Interviewer: The target is the addiction module toxin RelE, from an unclassified Candidatus Omnitrophota bacterium: MRYQLVFTSRAKKDLNRLPASLLDRFTKAFEQIARDPYCGKALKGELHNLFSYRMGDYRIIYQIEKNKVTVIVLKIGHRKDVYK

The starting binder is this nanobody: QVQLVETGGGLVQPGGSLRLSCTASGFTFDDSPMTWYRQAPGKQRELVAVILDDGDLKNYTDSVRGRFTISRDNTKNMVYLQMNSLKPEDTAVYYCNVIGSGSWGQGTQVTVSS

Modelled complex:
């Protein structure tokens, strides 16, 4: 079962700023998330119901809409900045 | 069922151009990011280009940047790959896909040879 990926305007801006050399790695990460969105780490506290997929020093922050079989990608960024 | 049909491949000389087409069905095309991959003999399939759902973001691997252009027509459920300044190392079978799909079309052969 494949989850559809939807990108917010913020996530699209984040993706556009990433080095082109990382495109293949991020595309593979999105493929993994679409196949099994629970492969990411569930976040806690104020960020509960959000997930974080680790790709090197970068993180993909997303939400799972299980009833719509959809992942909403919210934010992409360096681990130092992405939670801000 | 996801179904993907690639066309437009052929034999070209180095420096030539080709335009590949992909017809997609079996999923909500308008909301789905699309990709092009290629596979040369004896190699693993590798990413070439990605286009987001409305076409406002496109990206490419370094080896094709500036030479290839991905585009889409959501009214026809089609994705395109314009390939210019072709090189022998671009020789491969080209496949389109939707992110997360485990299904592949037959692909279309591109051969760049002097």
């Amino acid at each position: 079962m494949r989850y559809q990926l939807v990108f917010t305007s913020r996530a699209k801006k984040d993706l556009n700023r990433l080095p082109a050399s990382l495109l293949d790695r991020f595309t593979k990460a999105f493929e993994q998330i679409a196949r099994d969105p629970y492969c990411g780490k569930a976040l806690k506290g104020e960020l509960h119901n959000l997930f974080s997929y680790r790709m090197g020093d970068y993180r993909i922050i997303y939400q799972i809409e299980k009833n719509k079989v959809t992942v909403i990608v919210l934010k992409i960024g360096h681990r130092k900045d992405v939670y801000k | 069922q996801v179904q993907l049909v690639e066309t437009g491949g052929g034999l070209v000389q180095p420096g030539g151009s080709l335009r590949l087409s992909c017809t997609a069905s079996g999923f909500t095309f308008d909301d789905s990011p699309m990709t092009w991959y290629r596979q040369a003999p004896g190699k693993q399939r590798e990413l070439v280009a990605v286009i987001l759902d409305d076409g406002d973001l496109k990206n490419y691997t370094d080896s094709v940047r500036g030479r290839f252009t991905i585009s889409r027509d959501n009214t026809k459920n089609m994705v395109y790959l314009q390939m210019n300044s072709l090189k022998p190392e671009d020789t491969a079978v080209y496949y389109c896909n939707v992110i997360g799909s485990g299904s592949w079309g037959q692909g279309t052969q591109v051969t760049v040879s002097s």

Designer: Every structure and outcome here is a computed prediction, with no laboratory measurement behind it.

Interviewer: Numbering the nanobody sequentially, does the K58T variant, in CDR2, weaken or strengthen its association with the target?

Designer: Neither, in the prediction. Threonine shortens the side chain and removes a positive charge, but the binder has no reliable placement on the target with either residue. The starting design remains the parent sequence.

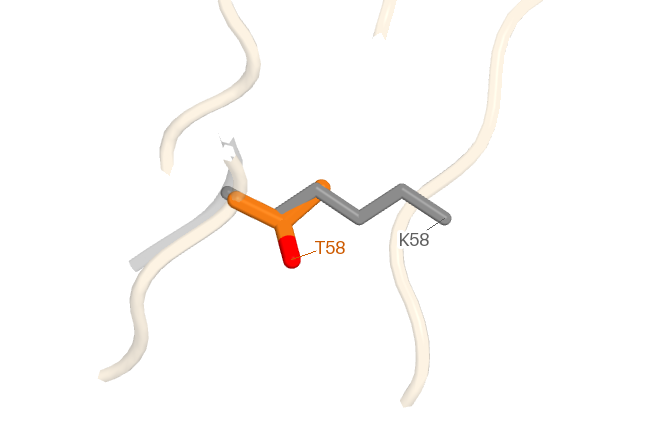
K58T, with the old side chain gray and the new one orange; target residues, blue in these close-ups, are too distant to appear here. These views use one predicted model apiece and draw its polar contacts as dashes; the text counts only contacts that most of the models share.

Interviewer: Does P33K, in CDR1, leave binding unchanged?

Designer: No, predicted binding goes down. A compact ring gives way to a long, charged side chain, though neither version docks clearly enough to show why that matters.

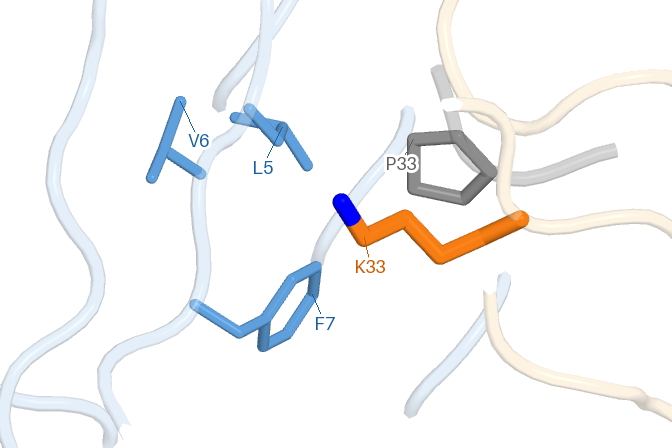
P33K with the target's Leu5, Val6 and Phe7.

Interviewer: How would T35N, also in CDR1, change the interaction?

Designer: It would be expected to weaken it. Asparagine keeps the position polar while giving up threonine's branched shape. The pose is still uncertain, so I can't name a lost contact.

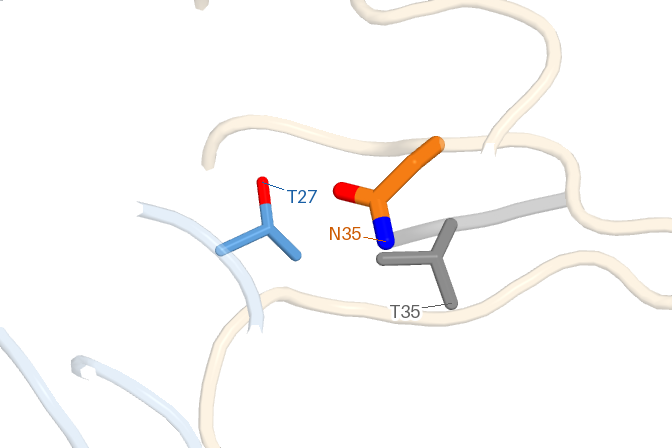
T35N with the target's Thr27.

Interviewer: Does I99R, in CDR3, weaken or strengthen the association?

Designer: It is predicted to weaken it. A hydrophobic side chain becomes a positively charged one, and the binder still finds no definite site.

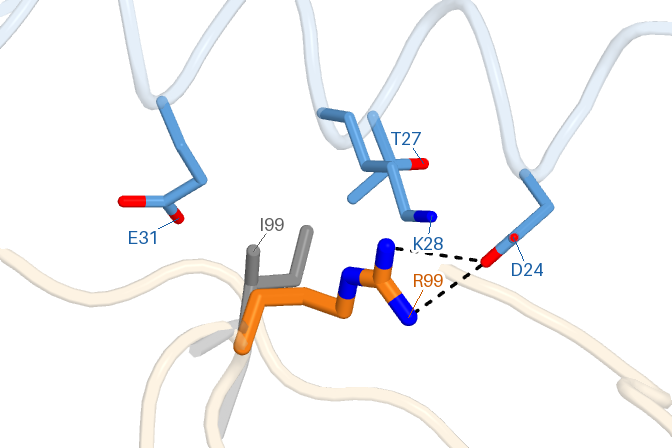
I99R with the target's Asp24, Thr27, Lys28 and Glu31, the old binder overlaid on the new pose.

Interviewer: Does I99K leave binding unchanged?

Designer: No, computed binding falls. Lysine carries the same charge as arginine on a slimmer tip, and it leaves the docking just as unresolved.

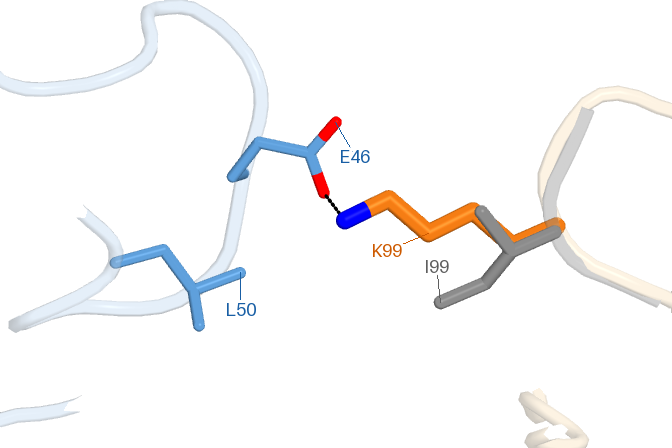
I99K with the target's Glu46 and Leu50, the old binder overlaid on the new pose.

Interviewer: How would S32Y, in CDR1, affect the interaction?

Designer: The prediction is a weaker one. Tyrosine puts a large aromatic ring where a small serine was, with no dependable contacts to explain the drop.

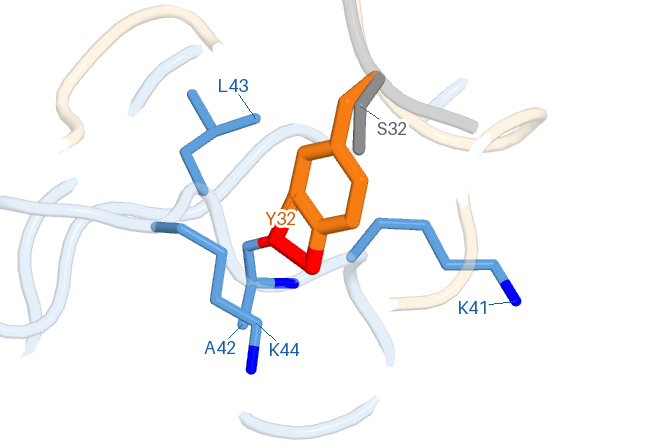
S32Y with the target's Lys41, Ala42, Leu43 and Lys44, the old binder overlaid on the new pose.

Interviewer: Does G100L, in CDR3, strengthen or weaken the association?

Designer: It weakens the modelled association. Leucine adds bulk and restricts a backbone that glycine leaves flexible. Either could matter, but the placement is too doubtful to tell.

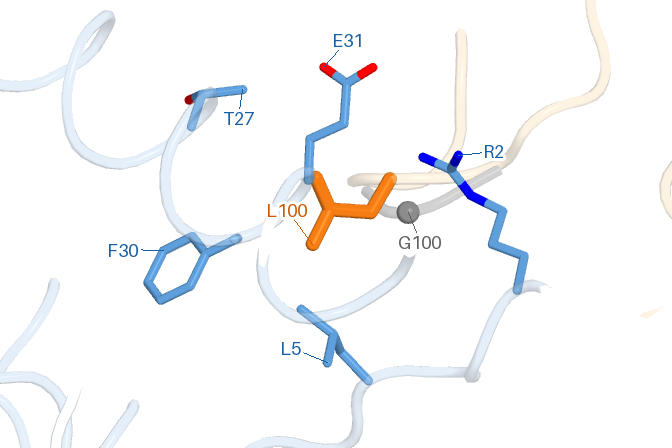
G100L with the target's Arg2, Leu5, Thr27, Phe30 and Glu31, the old binder overlaid on the new pose.

Interviewer: Is binding unchanged with I99V?

Designer: No, it is predicted to decrease. Valine is hydrophobic and branched like isoleucine, just one carbon smaller. That hints that size matters here, although the pose remains unsettled.

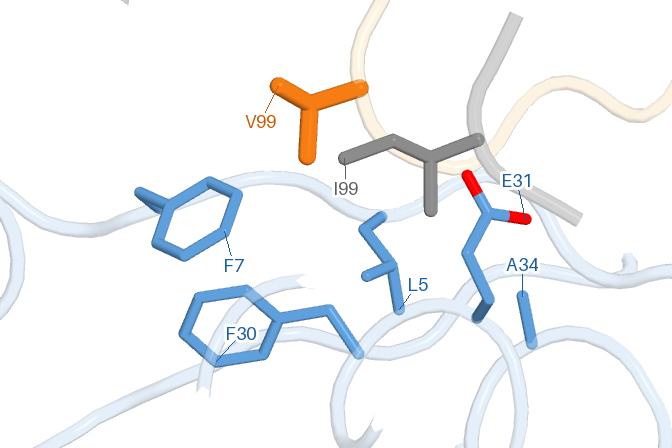
I99V with the target's Leu5, Phe7, Phe30, Glu31 and Ala34.

Interviewer: What would G100S do to the interaction?

Designer: It would likely weaken it, again without a trustworthy pose. Since small serine and bulky leucine both fall short, the loop may depend on glycine's backbone freedom.

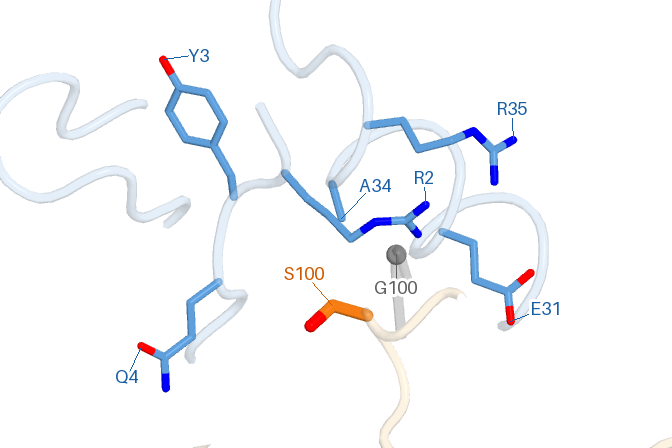
G100S with the target's Arg2, Gln4, Glu31 and Arg35.

Interviewer: Does I99H weaken or strengthen the association?

Designer: The computed association weakens. Histidine brings a flat, polar ring, and the binder's position stays ambiguous. Charged, smaller and aromatic replacements have all fared worse than isoleucine.

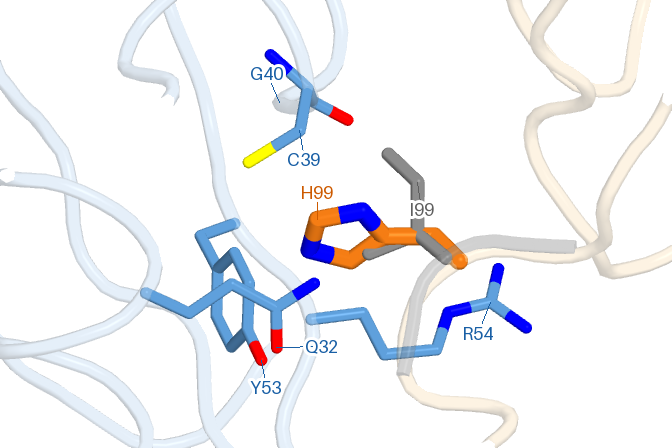
I99H with the target's Gln32, Cys39, Tyr53 and Arg54, the old binder overlaid on the new pose.

Interviewer: Does D56E, in CDR2, leave binding unchanged?

Designer: Yes, predicted binding is about the same. Glutamate holds the same negative charge a little farther out, and neither version docks convincingly. The parent sequence is still the starting design.

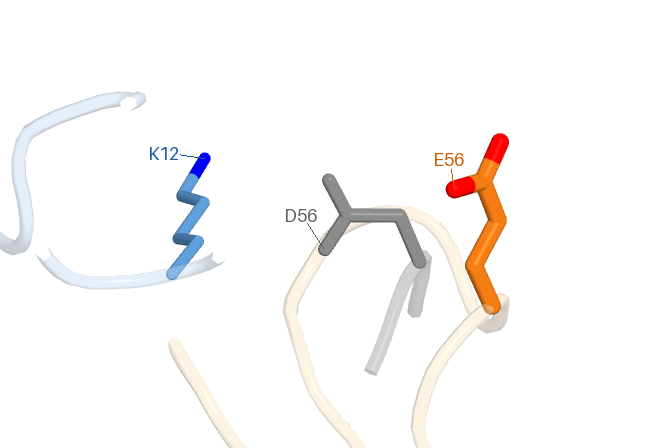
D56E with the target's Lys12.

Interviewer: How would L52M, in CDR2, change the interaction?

Designer: It would strengthen it, by the prediction. The binder had no clear pose with leucine, but now it has one, with Met52 resting against Lys12 and Leu15 in a target helix. Methionine is unbranched and flexible, which may let it fit along the leucine and the hydrocarbon stem of the lysine. This variant becomes the parent sequence.

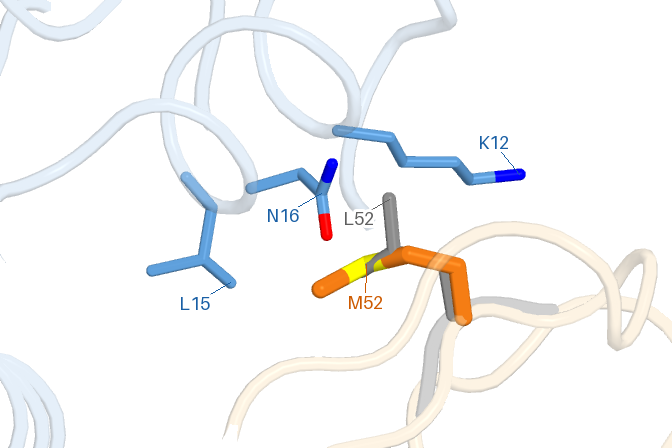
L52M with the target's Lys12, Leu15 and Asn16, the old binder overlaid on the new pose.

Interviewer: Does L57H, in the same loop, weaken or strengthen the association?

Designer: It strengthens the predicted association. Leu57 lay against the target's Asn16, while His57 reaches both Asn16 and Lys13. A polar ring plausibly suits this polar stretch of helix better than leucine does. Elsewhere, the binder's Asn59 gains a hydrogen bond to the backbone of the target's Leu15, and the binder's Asp53 stops packing against Lys12, so the benefit may involve the whole loop. L57H is carried forward.

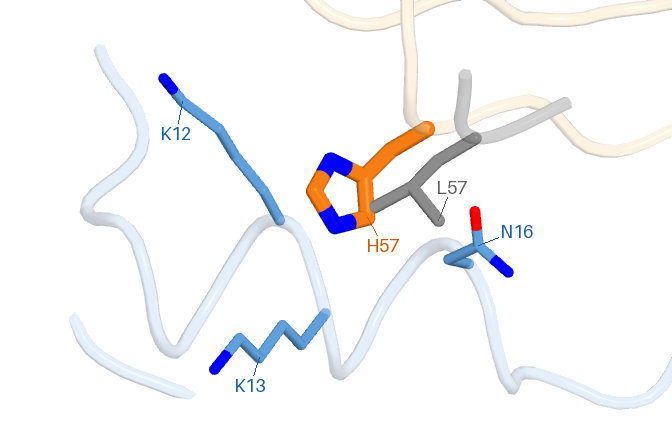
L57H with the target's Lys12, Lys13 and Asn16.

Interviewer: Does P33A, in CDR1, leave binding unchanged?

Designer: No, predicted binding rises sharply. Proline and alanine both sit against Phe7, on a target strand, so the contacts alone don't explain the gain. Alanine is smaller and frees the backbone from proline's ring, which may let the loop settle more comfortably against the phenylalanine. P33A joins L52M and L57H in the parent sequence.

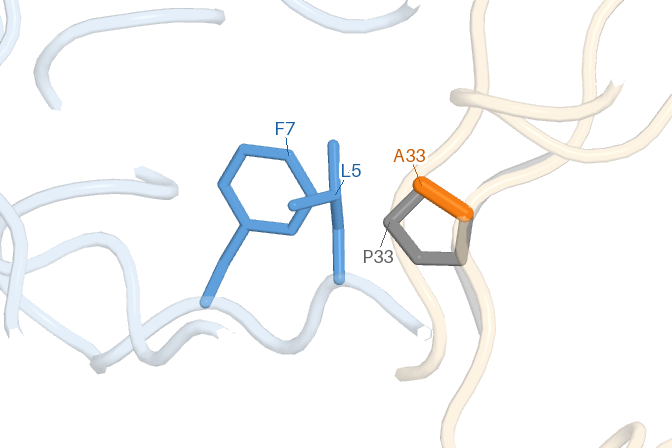
P33A with the target's Leu5 and Phe7.

Interviewer: How would I99R change the interaction on this parent sequence?

Designer: It would be expected to weaken it greatly. Ile99 nestles against the target's Phe7 and Phe30, and with arginine the binder loses its well-defined pose altogether. Those two rings form a hydrophobic patch that is probably a poor home for a charge. A need for snug, nonpolar packing would also fit the earlier results with lysine, histidine and the shorter valine. Isoleucine stays.

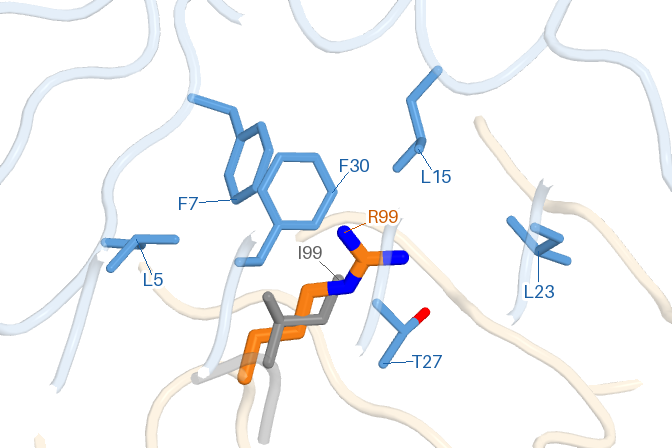
I99R with the target's Leu5, Phe7, Leu15, Leu23, Thr27 and Phe30.

Interviewer: Does S32A, in CDR1, weaken or strengthen the association?

Designer: It does neither to any clear degree in the prediction. Serine and alanine both just graze the target's Gln4, so the hydroxyl seems to contribute little. The binder's Thr28 picks up a backbone hydrogen bond to Gln4, with no evident benefit. The parent sequence keeps Ser32.

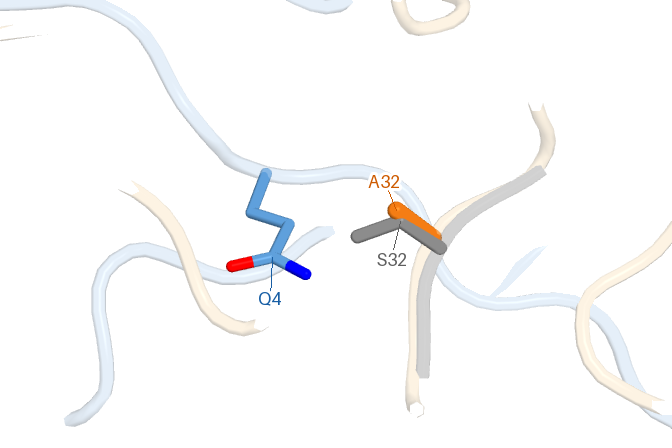
S32A with the target's Gln4.

Interviewer: Does D53S, in CDR2, leave binding unchanged?

Designer: No, computed binding goes up. In the current parent sequence Asp53 forms a salt bridge with the target's Lys12, and Ser53 replaces that with a hydrogen bond. A salt bridge isn't automatically the better contact: a charged group is costly to strip of water, and a small, neutral partner may fit more easily. The backbone bond from the binder's Thr28 to Gln4 appears here too, but it brought no gain with S32A, so it is unlikely to be the whole explanation. D53S is kept.

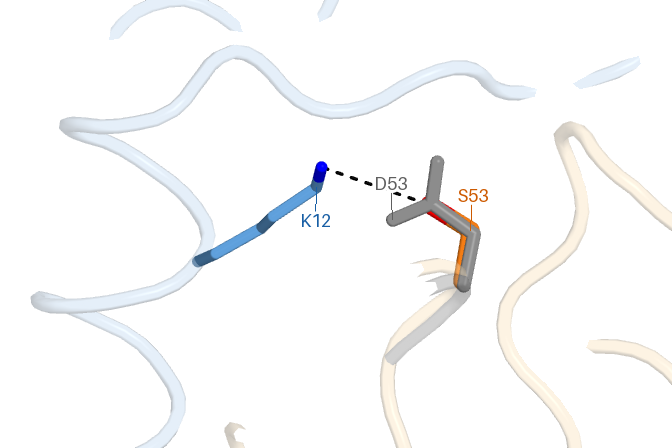
D53S with the target's Lys12.

Interviewer: How would A33L, in CDR1, change the interaction?

Designer: It would weaken it substantially, according to the prediction. Ala33 touches only the target's Phe7, whereas leucine also reaches Leu15 and Phe30, and the surrounding contacts rearrange. The binder's Val50 moves from Leu15 to Leu23, its Ile99 gains contact with Thr27, and its Gly100 makes a backbone hydrogen bond to Glu31. Meanwhile, His57 loses its packing against both Lys12 and Lys13.

My inference is that the extra bulk shifts the binder and loosens CDR2's hold on the helix, which the added hydrophobic contact can't repay. A tight space would also fit the results with proline and lysine at this position. Alanine stays.

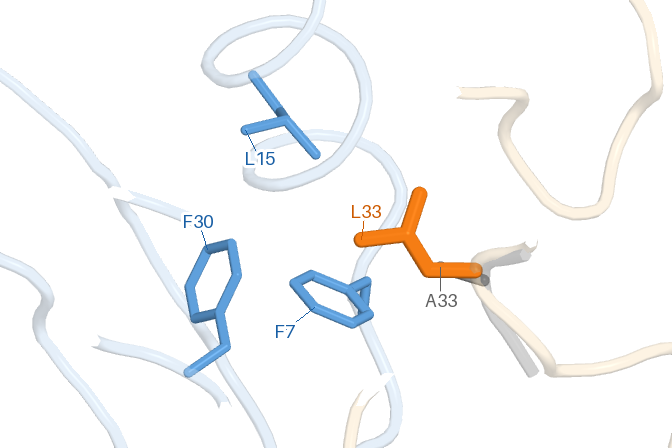
A33L with the target's Phe7, Leu15 and Phe30.

Interviewer: Which design comes out best overall?

Designer: The one carrying P33A/L52M/D53S/L57H. It is predicted to bind far better than the starting design, and its modelled interface is well defined.

Its sequence is: QVQLVETGGGLVQPGGSLRLSCTASGFTFDDSAMTWYRQAPGKQRELVAVIMSDGDHKNYTDSVRGRFTISRDNTKNMVYLQMNSLKPEDTAVYYCNVIGSGSWGQGTQVTVSS

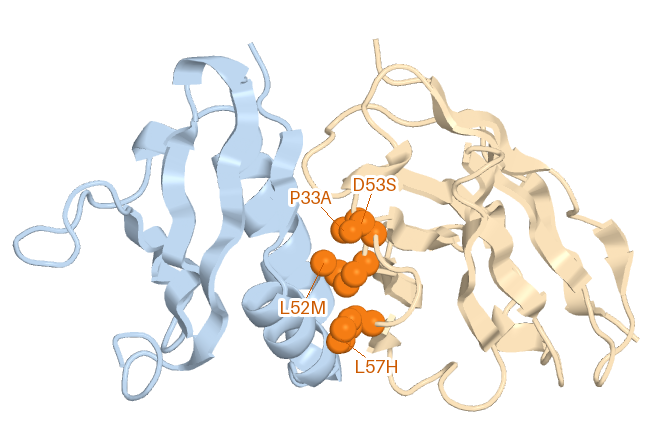
The whole final complex, with the target pale blue, the binder pale orange and the side chains that differ from the start as orange spheres.

Interviewer: What does this target want from a binder?

Designer: The predictions favor closely fitted nonpolar side chains over the target's Phe7, Leu15 and Phe30. On the binder, that means a small alanine at 33 against Phe7, isoleucine at 99 against both phenylalanines, and a flexible methionine at 52 spanning Phe7, Lys12 and Leu15. Val50 adds to the packing on Leu15.

Along the target's polar helix face, they favor polar CDR2 residues. The binder's Ser53 hydrogen-bonds to Lys12, and His57 lies against Lys12, Lys13 and Asn16. Its Asn59 bonds to the backbone of Leu15, Asn16 and Leu18 while packing against Leu23.

The framework takes part too, though no variant tests it: Tyr37 hydrogen-bonds to the target's Thr27, and Leu47 covers Leu23, Asp24 and Thr27. Backbone hydrogen bonds link the binder's Thr28, Lys58 and Gly100 to the target's Gln4, Asn16 and Arg2, respectively.

The predictions argue most strongly against bulk at binder position 33 and positive charge at 99. More tentatively, since those poses are uncertain, they disfavor valine or histidine at 99, tyrosine at 32, asparagine at 35 and replacing Gly100. At this site they favor side chains that fit the available space, even over ones that add contacts or pair charges.